User: The target is a GNAT family acetyltransferase from Limosilactobacillus: MLSFRRATPNDLPRIVTIYNSAVPSHDITDDEMPITVDSRQEWLNHFNDRFPIWVVISDSTIIGWCSLGQFYPHQAYQFSAEISIYLASDTQGRGYGKQILNFIDQQITDNLDIKTVIAYVYENNLPSQKLFQKCGYQQCGVLPQISIIDGELRTLKIFVKHFNL

The starting binder is a nanobody, numbered sequentially along its chain: QVQLQESGGGLVQAGGSLRLSCAASGTDFSIYLMGWYRQAPGKERELVAGIRSNGLLVYADSVKGRFTISRDNAKNTVYLQMNSLKPEDTAVYYCAVITKSPYAERALLAYWGQGTQVTVSS

Co-folded model of the target and the binder:
């Protein structure tokens, strides 16, 4: 059974470790270097009660993290969030992704003033695409050939779910 | 709000040249990429050339050596010099500005120009 709590600054080293281990094809950066704890201190500070970040706990161990980050720092986007879900590589394939998405849906429905949630998923990441679709997300866009990884142009898909309309 | 002004399309003979331009205004957010995509009838929109925020230039393999992208940062304007044009370059060319939220892992928004037709006759 998973439990969730808000992340604190003391969690940052574990959050970074999970990020570096769970996303082997680094995001869309040209630098294939792991991120550092120091590089993410200010990033962590931008989450708040409206746009939270949580750690995901199994058997007293942090095995993942998830967030609803403010989409853009502008009033036009005040009800819009980007969802992120990261699991340690040794915990994947256990149905945890669906449990995390269900937790986040409940938080949005009960506690948060968020109407639009956007997820970005690489075109070749079929498991994540299927997970979001099963949880009520729909593809709303595509960024064709937006990144280069190992000399290959890669396409990023955009998924959306609406709440409290 | 981002607004894009693009120009420079038209009809040209194979082997000829065109220069596209696109000026962006109203960008309150960090620009991740400025550049050009194209779409031929019945095909998906594809990247032609772009300038990343870190200065990296990106070209589709099909245009390398023939097309050159450049930017005038003072005017927030990107240019695409298209040389040695081929009939397969025929497409609607879209200026693109892609912004990234400073708070988010990937929160990318794409703003598209209206498109300009480039037609290369044989």
């Amino acid at each position: 059974m998973l439990s969730f709590r808000r992340a604190t600054p003391n969690d940052l080293p574990r959050i970074v470790t999970i990020y570096n281990s769970a996303v082997p094809s680094h995001d869309i950066t040209d630098d294939e270097m792991p991120i550092t704890v120091d590089s993410r201190q200010e990033w962590l500070n931008h989450f708040n009660d409206r746009f939270p970040i949580w750690v995901v706990i199994s058997d007293s161990t942090i095995i993942g993290w998830c967030s609803l980050g403010q989409f853009y720092p502008h009033q036009a986007y005040q009800f819009s969030a980007e969802i992120s879900i990261y699991l340690a590589s040794d915990t994947q394939g256990r149905g945890y992704g669906k449990q995390i998405l269900n937790f986040i849906d409940q938080q949005i429905t009960d506690n948060l003033d968020i109407k639009t949630v956007i997820a970005y998923v690489y075109e070749n990441n079929l498991p994540s695409q299927k997970l979001f679709q099963k949880c009520g997300y729909q593809q709303c866009g595509v960024l064709p050939q937006i990144s280069i990884i190992d000399g290959e142009l890669r396409t990023l898909k955009i998924f959306v779910k609406h709440f409290n309309l | 709000q981002v607004q894009l002004q693009e120009s420079g399309g038209g009809l040209v003979q194979a082997g000829g040249s065109l220069r596209l331009s696109c000026a962006a205004s109203g960008t309150d957010f960090s620009i991740y990429l400025m550049g050009w995509y194209r779409q031929a009838p019945g095909k998906e929109r594809e990247l032609v050339a772009g300038i990343r925020s870190n200065g990296l230039l990106v070209y589709a393999d099909s245009v390398k050596g023939r097309f050159t992208i450049s930017r005038d940062n003072a005017k927030n304007t990107v240019y695409l010099q298209m040389n040695s044009l081929k009939p397969e370059d025929t497409a609607v060319y879209y200026c693109a500005v892609i912004t990234k939220s400073p708070y988010a892992e990937r929160a990318l928004l794409a703003y598209w120009g209206q498109g300009t037709q480039v037609t290369v006759s044989s």

Model: All structures and outcomes here are computed predictions, plausible but not confirmed by measurement.

User: What does p.Phe29Ile + p.Ser101Arg + p.Ala107Ser do to the binder?

Model: Phe29 in CDR1 rests against the target's Tyr72, Pro73, His74 and Tyr77. In CDR3, Ser101 hydrogen-bonds to the backbone of target Phe71, and the Ala107 backbone bonds to target Tyr72 and Glu82. Predicted affinity decreases sharply, and no reliable binding pose emerges. Larger side chains may crowd CDR3, but the three effects cannot be separated.

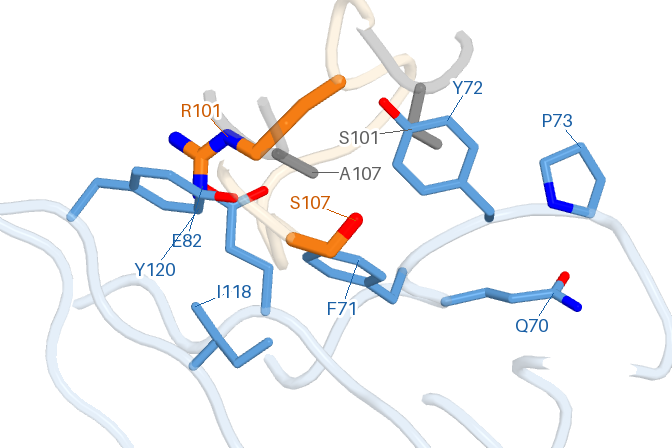
Binder p.Ser101Arg + p.Ala107Ser, overlaid on the earlier pose near target Phe71, Tyr72 and Glu82, with old side chains gray, new ones orange and target residues blue. These views use one predicted model apiece and draw its polar contacts as dashes; a bond that most other predictions lack is treated as absent in the text.

User: What about p.Leu109Met on the starting design?

Model: Leu109 in CDR3 nestles against the target's Phe71, Tyr72 and Tyr77. The variant ranks far worse and cannot be placed with confidence. Methionine is also hydrophobic, so these rings may favor leucine's compact, branched shape.

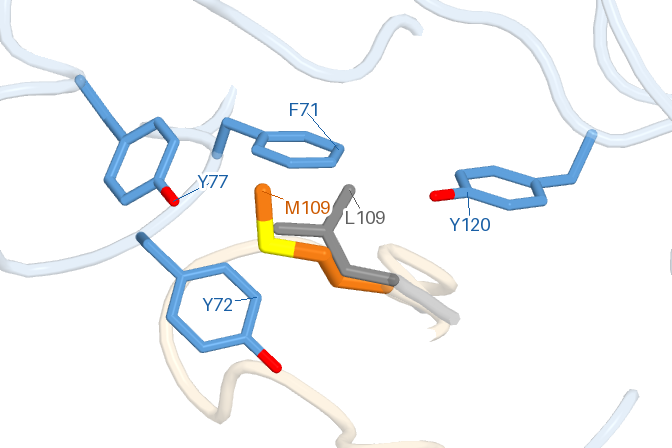
Binder p.Leu109Met beside target Phe71, Tyr72 and Tyr77.

User: How does p.Arg106Tyr fare?

Model: Arg106 in CDR3 lies against target Tyr120 and Leu156, and its backbone hydrogen-bonds to target Glu82. This is a much poorer predicted binder, with no dependable pose. A rigid ring may not fit where a flexible chain does.

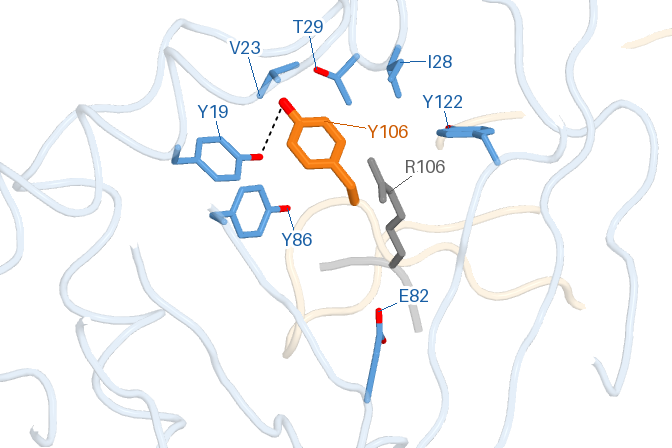
Binder p.Arg106Tyr with target Ile28, Glu82, Tyr86 and Tyr122.

User: And p.Tyr103Gln + p.Glu105Pro + p.Leu108Trp?

Model: All are in CDR3. Tyr103 touches target His46, Gln70 and Pro73; Glu105 hydrogen-bonds to target Glu82, Ser84 and Tyr86; Leu108 contacts target Tyr120 and Leu143. The combination ranks far worse, its placement uncertain. Proline cannot donate a backbone hydrogen bond and tryptophan is bulky, so either could disturb the loop, though no single cause is isolated.

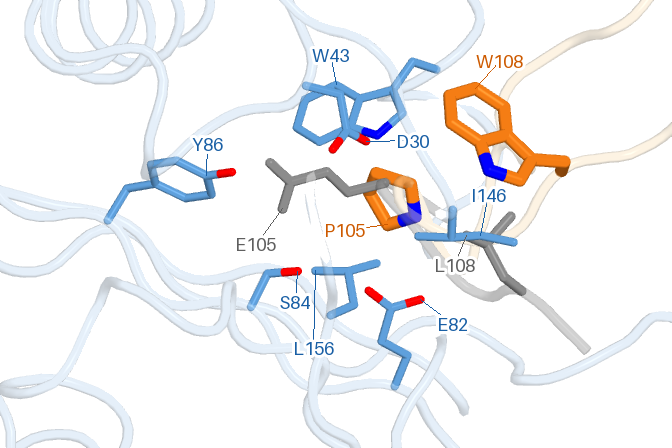
Binder p.Glu105Pro + p.Leu108Trp among target Glu82, Ser84, Tyr86 and Leu156.

User: What happens with p.Arg52Tyr?

Model: Arg52 in CDR2 only grazes target Ile28. Predicted affinity increases greatly, making this the best design so far. Tyr52 hydrogen-bonds to the backbone of target Ile146 and lies against both Ile146 and Ile148. Binder Val58 also gains contact with target Leu153, and the binder's Ser101 backbone bonds to target Tyr72. Tyrosine probably suits this patch because it can cover nonpolar side chains while satisfying an exposed backbone group.

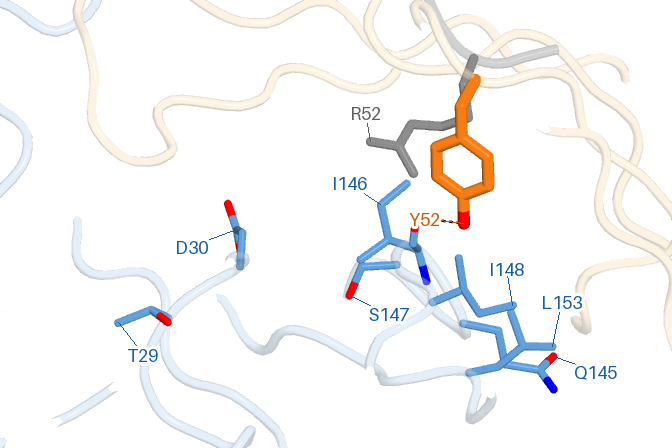
Binder p.Arg52Tyr beside target Ile146, Ile148 and Leu153.

User: With Tyr52 carried forward, what does p.Leu108Val do?

Model: Leu108 touches target Tyr120 and Leu143, with a backbone hydrogen bond to that tyrosine. The variant ranks far worse than the best design so far and has no convincing pose. Valine is shorter and branches nearer the backbone, so it may fail to reach this hydrophobic surface.

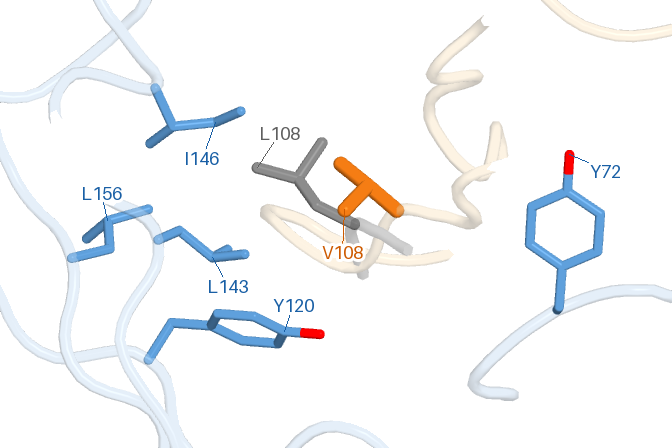
Binder p.Leu108Val near target Tyr120 and Leu143.

User: How about p.Tyr52Phe + p.Tyr103Leu + p.Leu109Asp?

Model: Tyr52 bonds to the target's Ile146 backbone, Tyr103 now bonds to target Glu42 and touches His46, and Leu109 meets target Phe71 and Tyr72. Predicted affinity decreases steeply, leaving the pose unresolved. Removing the hydroxyls or setting a charge against aromatic rings could each contribute.

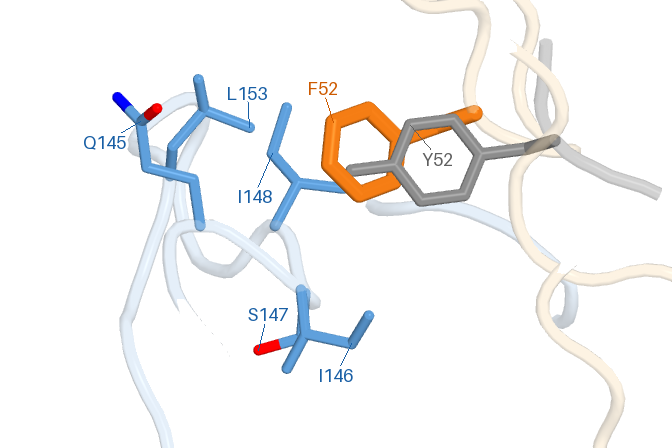
Binder p.Tyr52Phe with target Ile146 and Ile148.

User: What comes of p.Leu33Ile + p.Leu108Gln + p.Leu109Asn?

Model: Leu33 in CDR1 brushes target Ile146, while the CDR3 leucines cover target Tyr120, Leu143, Phe71 and Tyr72. The result is a far poorer predicted binder that cannot be reliably positioned. Polar amides likely serve these hydrophobic surfaces badly, although the CDR1 substitution may share the blame.

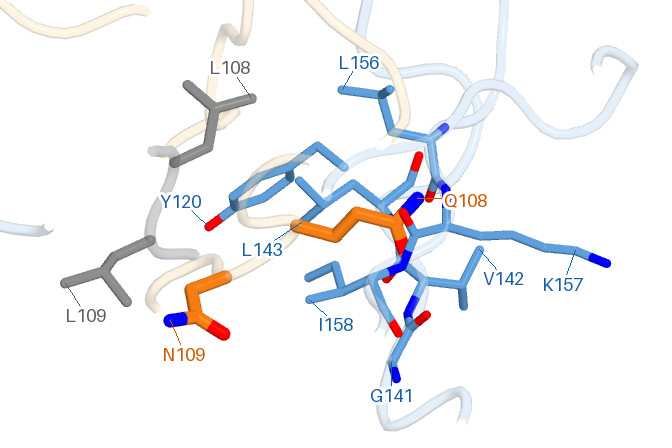
Binder p.Leu108Gln + p.Leu109Asn, overlaid on the earlier pose near target Tyr120, Leu143 and Leu156.

User: And p.Tyr52Glu + p.Tyr103Lys + p.Ala110Ile?

Model: Tyr52 sits on target Ile146 and Ile148, Tyr103 on target Glu42 and His46, and CDR3's Ala110 hardly reaches target Leu143. This step ranks far worse, with no trustworthy pose. Trading both rings for charged chains plausibly sacrifices packing; the isoleucine's share is unknown.

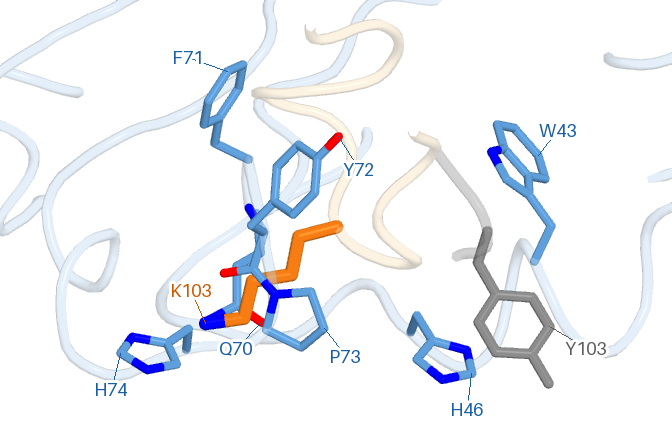
Binder p.Tyr103Lys, overlaid on the earlier pose near target His46, Gln70 and Pro73.

User: What does p.Tyr32Gln change?

Model: Tyr32 in CDR1 leans on target Ile146. There is a large decrease in predicted affinity. Gln32 makes no lasting contact, and hydrogen bonds disappear from binder Tyr52 to target Ile146 and from binder Thr99 to target Tyr72. New salt bridges, from binder Lys100 and Glu105 to target Asp30 and Arg40 respectively, do not compensate. The ring may help seat the neighboring loops.

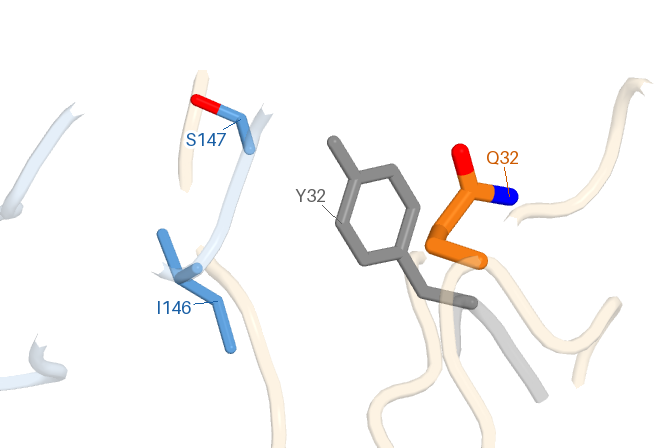
Binder p.Tyr32Gln beside target Ile146 and Ser147.

User: What about p.Tyr103Phe?

Model: Tyr103 hydrogen-bonds to target Glu42 and rests against it and His46. Phenylalanine gives a much poorer predicted binder. The ring keeps target His46 but loses Glu42, while binder Ser101 loses its bond to target Tyr72 and binder Pro102 leaves target Pro73. Since only the hydroxyl is removed, it likely helps anchor this stretch of CDR3.

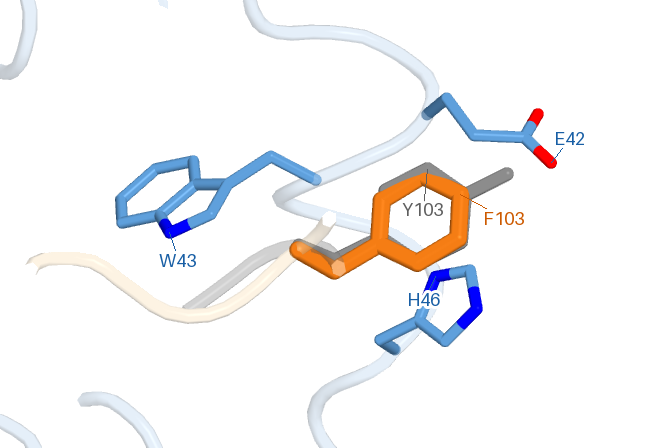
Binder p.Tyr103Phe with target Glu42, Trp43 and His46.

User: How does p.Glu105Ala turn out?

Model: Glu105 hydrogen-bonds to target Ser84 and Tyr86. Its backbone bonds to target Glu82, whose negative charge lies close to its own. The variant ranks far worse and lacks a credible pose. Losing the side chain's reach and hydrogen bonds apparently outweighs any relief from repulsion.

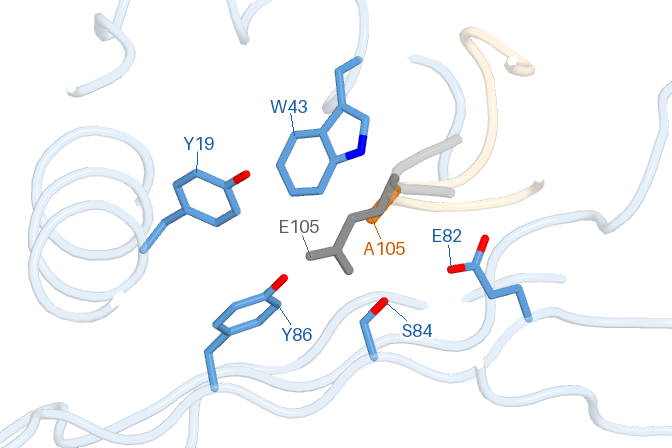
Binder p.Glu105Ala near target Glu82, Ser84 and Tyr86.

User: And p.Met34Arg + p.Thr99Val + p.Arg106Gln?

Model: Met34 in CDR1 has no stable target contact, and Thr99 in CDR3 hydrogen-bonds to target Tyr72. Arg106 now forms a salt bridge with target Asp30, bonds to target Ile28, Glu82 and Tyr120, and lies against target Tyr120, Tyr122 and Leu156. Predicted affinity increases, and this becomes the best design so far.

Neither Arg34 nor Val99 steadily touches the target, and Gln106 keeps only the backbone bond to target Glu82 and packing against Tyr120. Binder Tyr32 gains hydrogen bonds to target Thr29, Ser147 and the Ile146 backbone, while some contacts fade, including binder Tyr103's packing against target Glu42. The benefit may come from the loops resettling, but no single substitution can be credited.

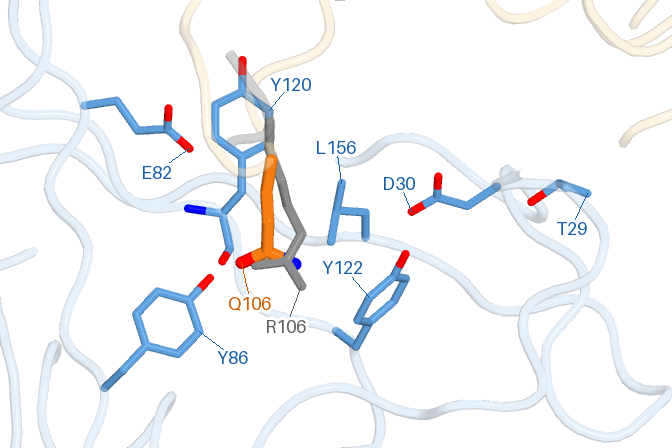
Binder p.Arg106Gln among target Asp30, Glu82 and Tyr120.

User: Keeping those three, what does p.Ala104Met do?

Model: Ala104 in CDR3 makes only glancing contact with target Glu82. The variant ranks worse. Met104 reaches target Phe47, Gly69 and Glu82, but binder Glu105 loses its hold on target Trp43 and Trp65. The added bulk may displace a more valuable neighbor.

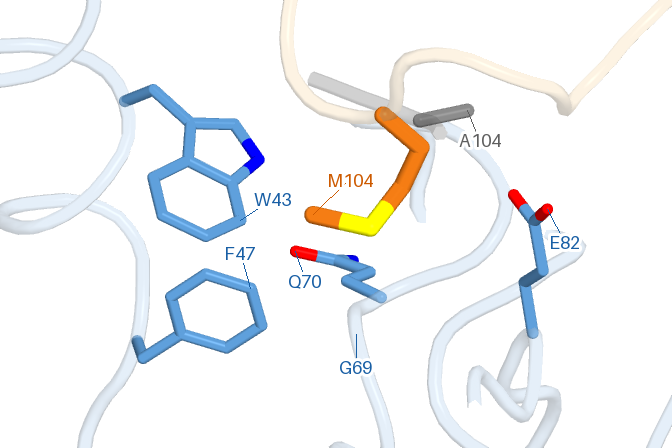
Binder p.Ala104Met with target Phe47, Gly69 and Glu82.

User: What about p.Leu33Ile alone?

Model: Leu33 just skims target Ile146. This is a poorer predicted binder. Ile33 is equally peripheral, but binder Tyr32 loses its bond to the target's Ile146 backbone, even as binder Tyr52 and Tyr103 gain packing. Branching near the backbone may nudge CDR1; the residue's own contacts do not explain the result.

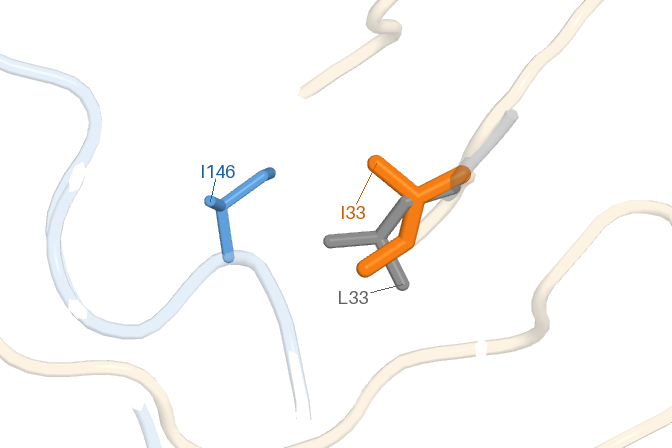
Binder p.Leu33Ile beside target Ile146.

User: Which design is best overall, and what does this target want?

Model: The best carries p.Met34Arg + p.Arg52Tyr + p.Thr99Val + p.Arg106Gln and ranks far better than the start, with a confidently modelled interface: QVQLQESGGGLVQAGGSLRLSCAASGTDFSIYLRGWYRQAPGKERELVAGIYSNGLLVYADSVKGRFTISRDNAKNTVYLQMNSLKPEDTAVYYCAVIVKSPYAEQALLAYWGQGTQVTVSS

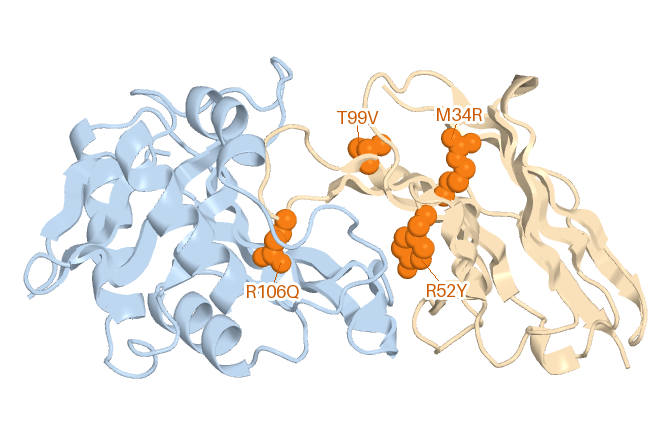
The final complex, with the target pale blue, the binder pale orange and side chains that differ from the start as orange spheres.

The predictions favor a CDR3 whose backbone bonds to target Glu82 and Tyr120. Along it, they favor Tyr103 with its hydroxyl near target His46, a small residue at 104, and Glu105, which ends up salt-bridged to target Arg40 and hydrogen-bonded to Trp43. Binder position 106 accommodates flexible arginine or glutamine, while leucines at 108 and 109 suit the target's Leu143 and its Phe71 and Tyr72 rings.

Outside CDR3, they favor binder tyrosines at 32 and 52, combining packing with hydrogen bonds around target Ile146 to Ile148, and Tyr52 is the only gain traced to a single substitution. Framework Tyr37 and Leu47 hold target Pro144 and Gln145, though no step tests them.

The predictions argue against a ring at binder position 106, more bulk at 104, shortening Glu105 or replacing the interface tyrosines. Even conservative swaps at 33, 103, 108 and 109 lower predicted affinity, so side-chain shape and hydrogen-bonding groups appear to matter beyond broad chemical class.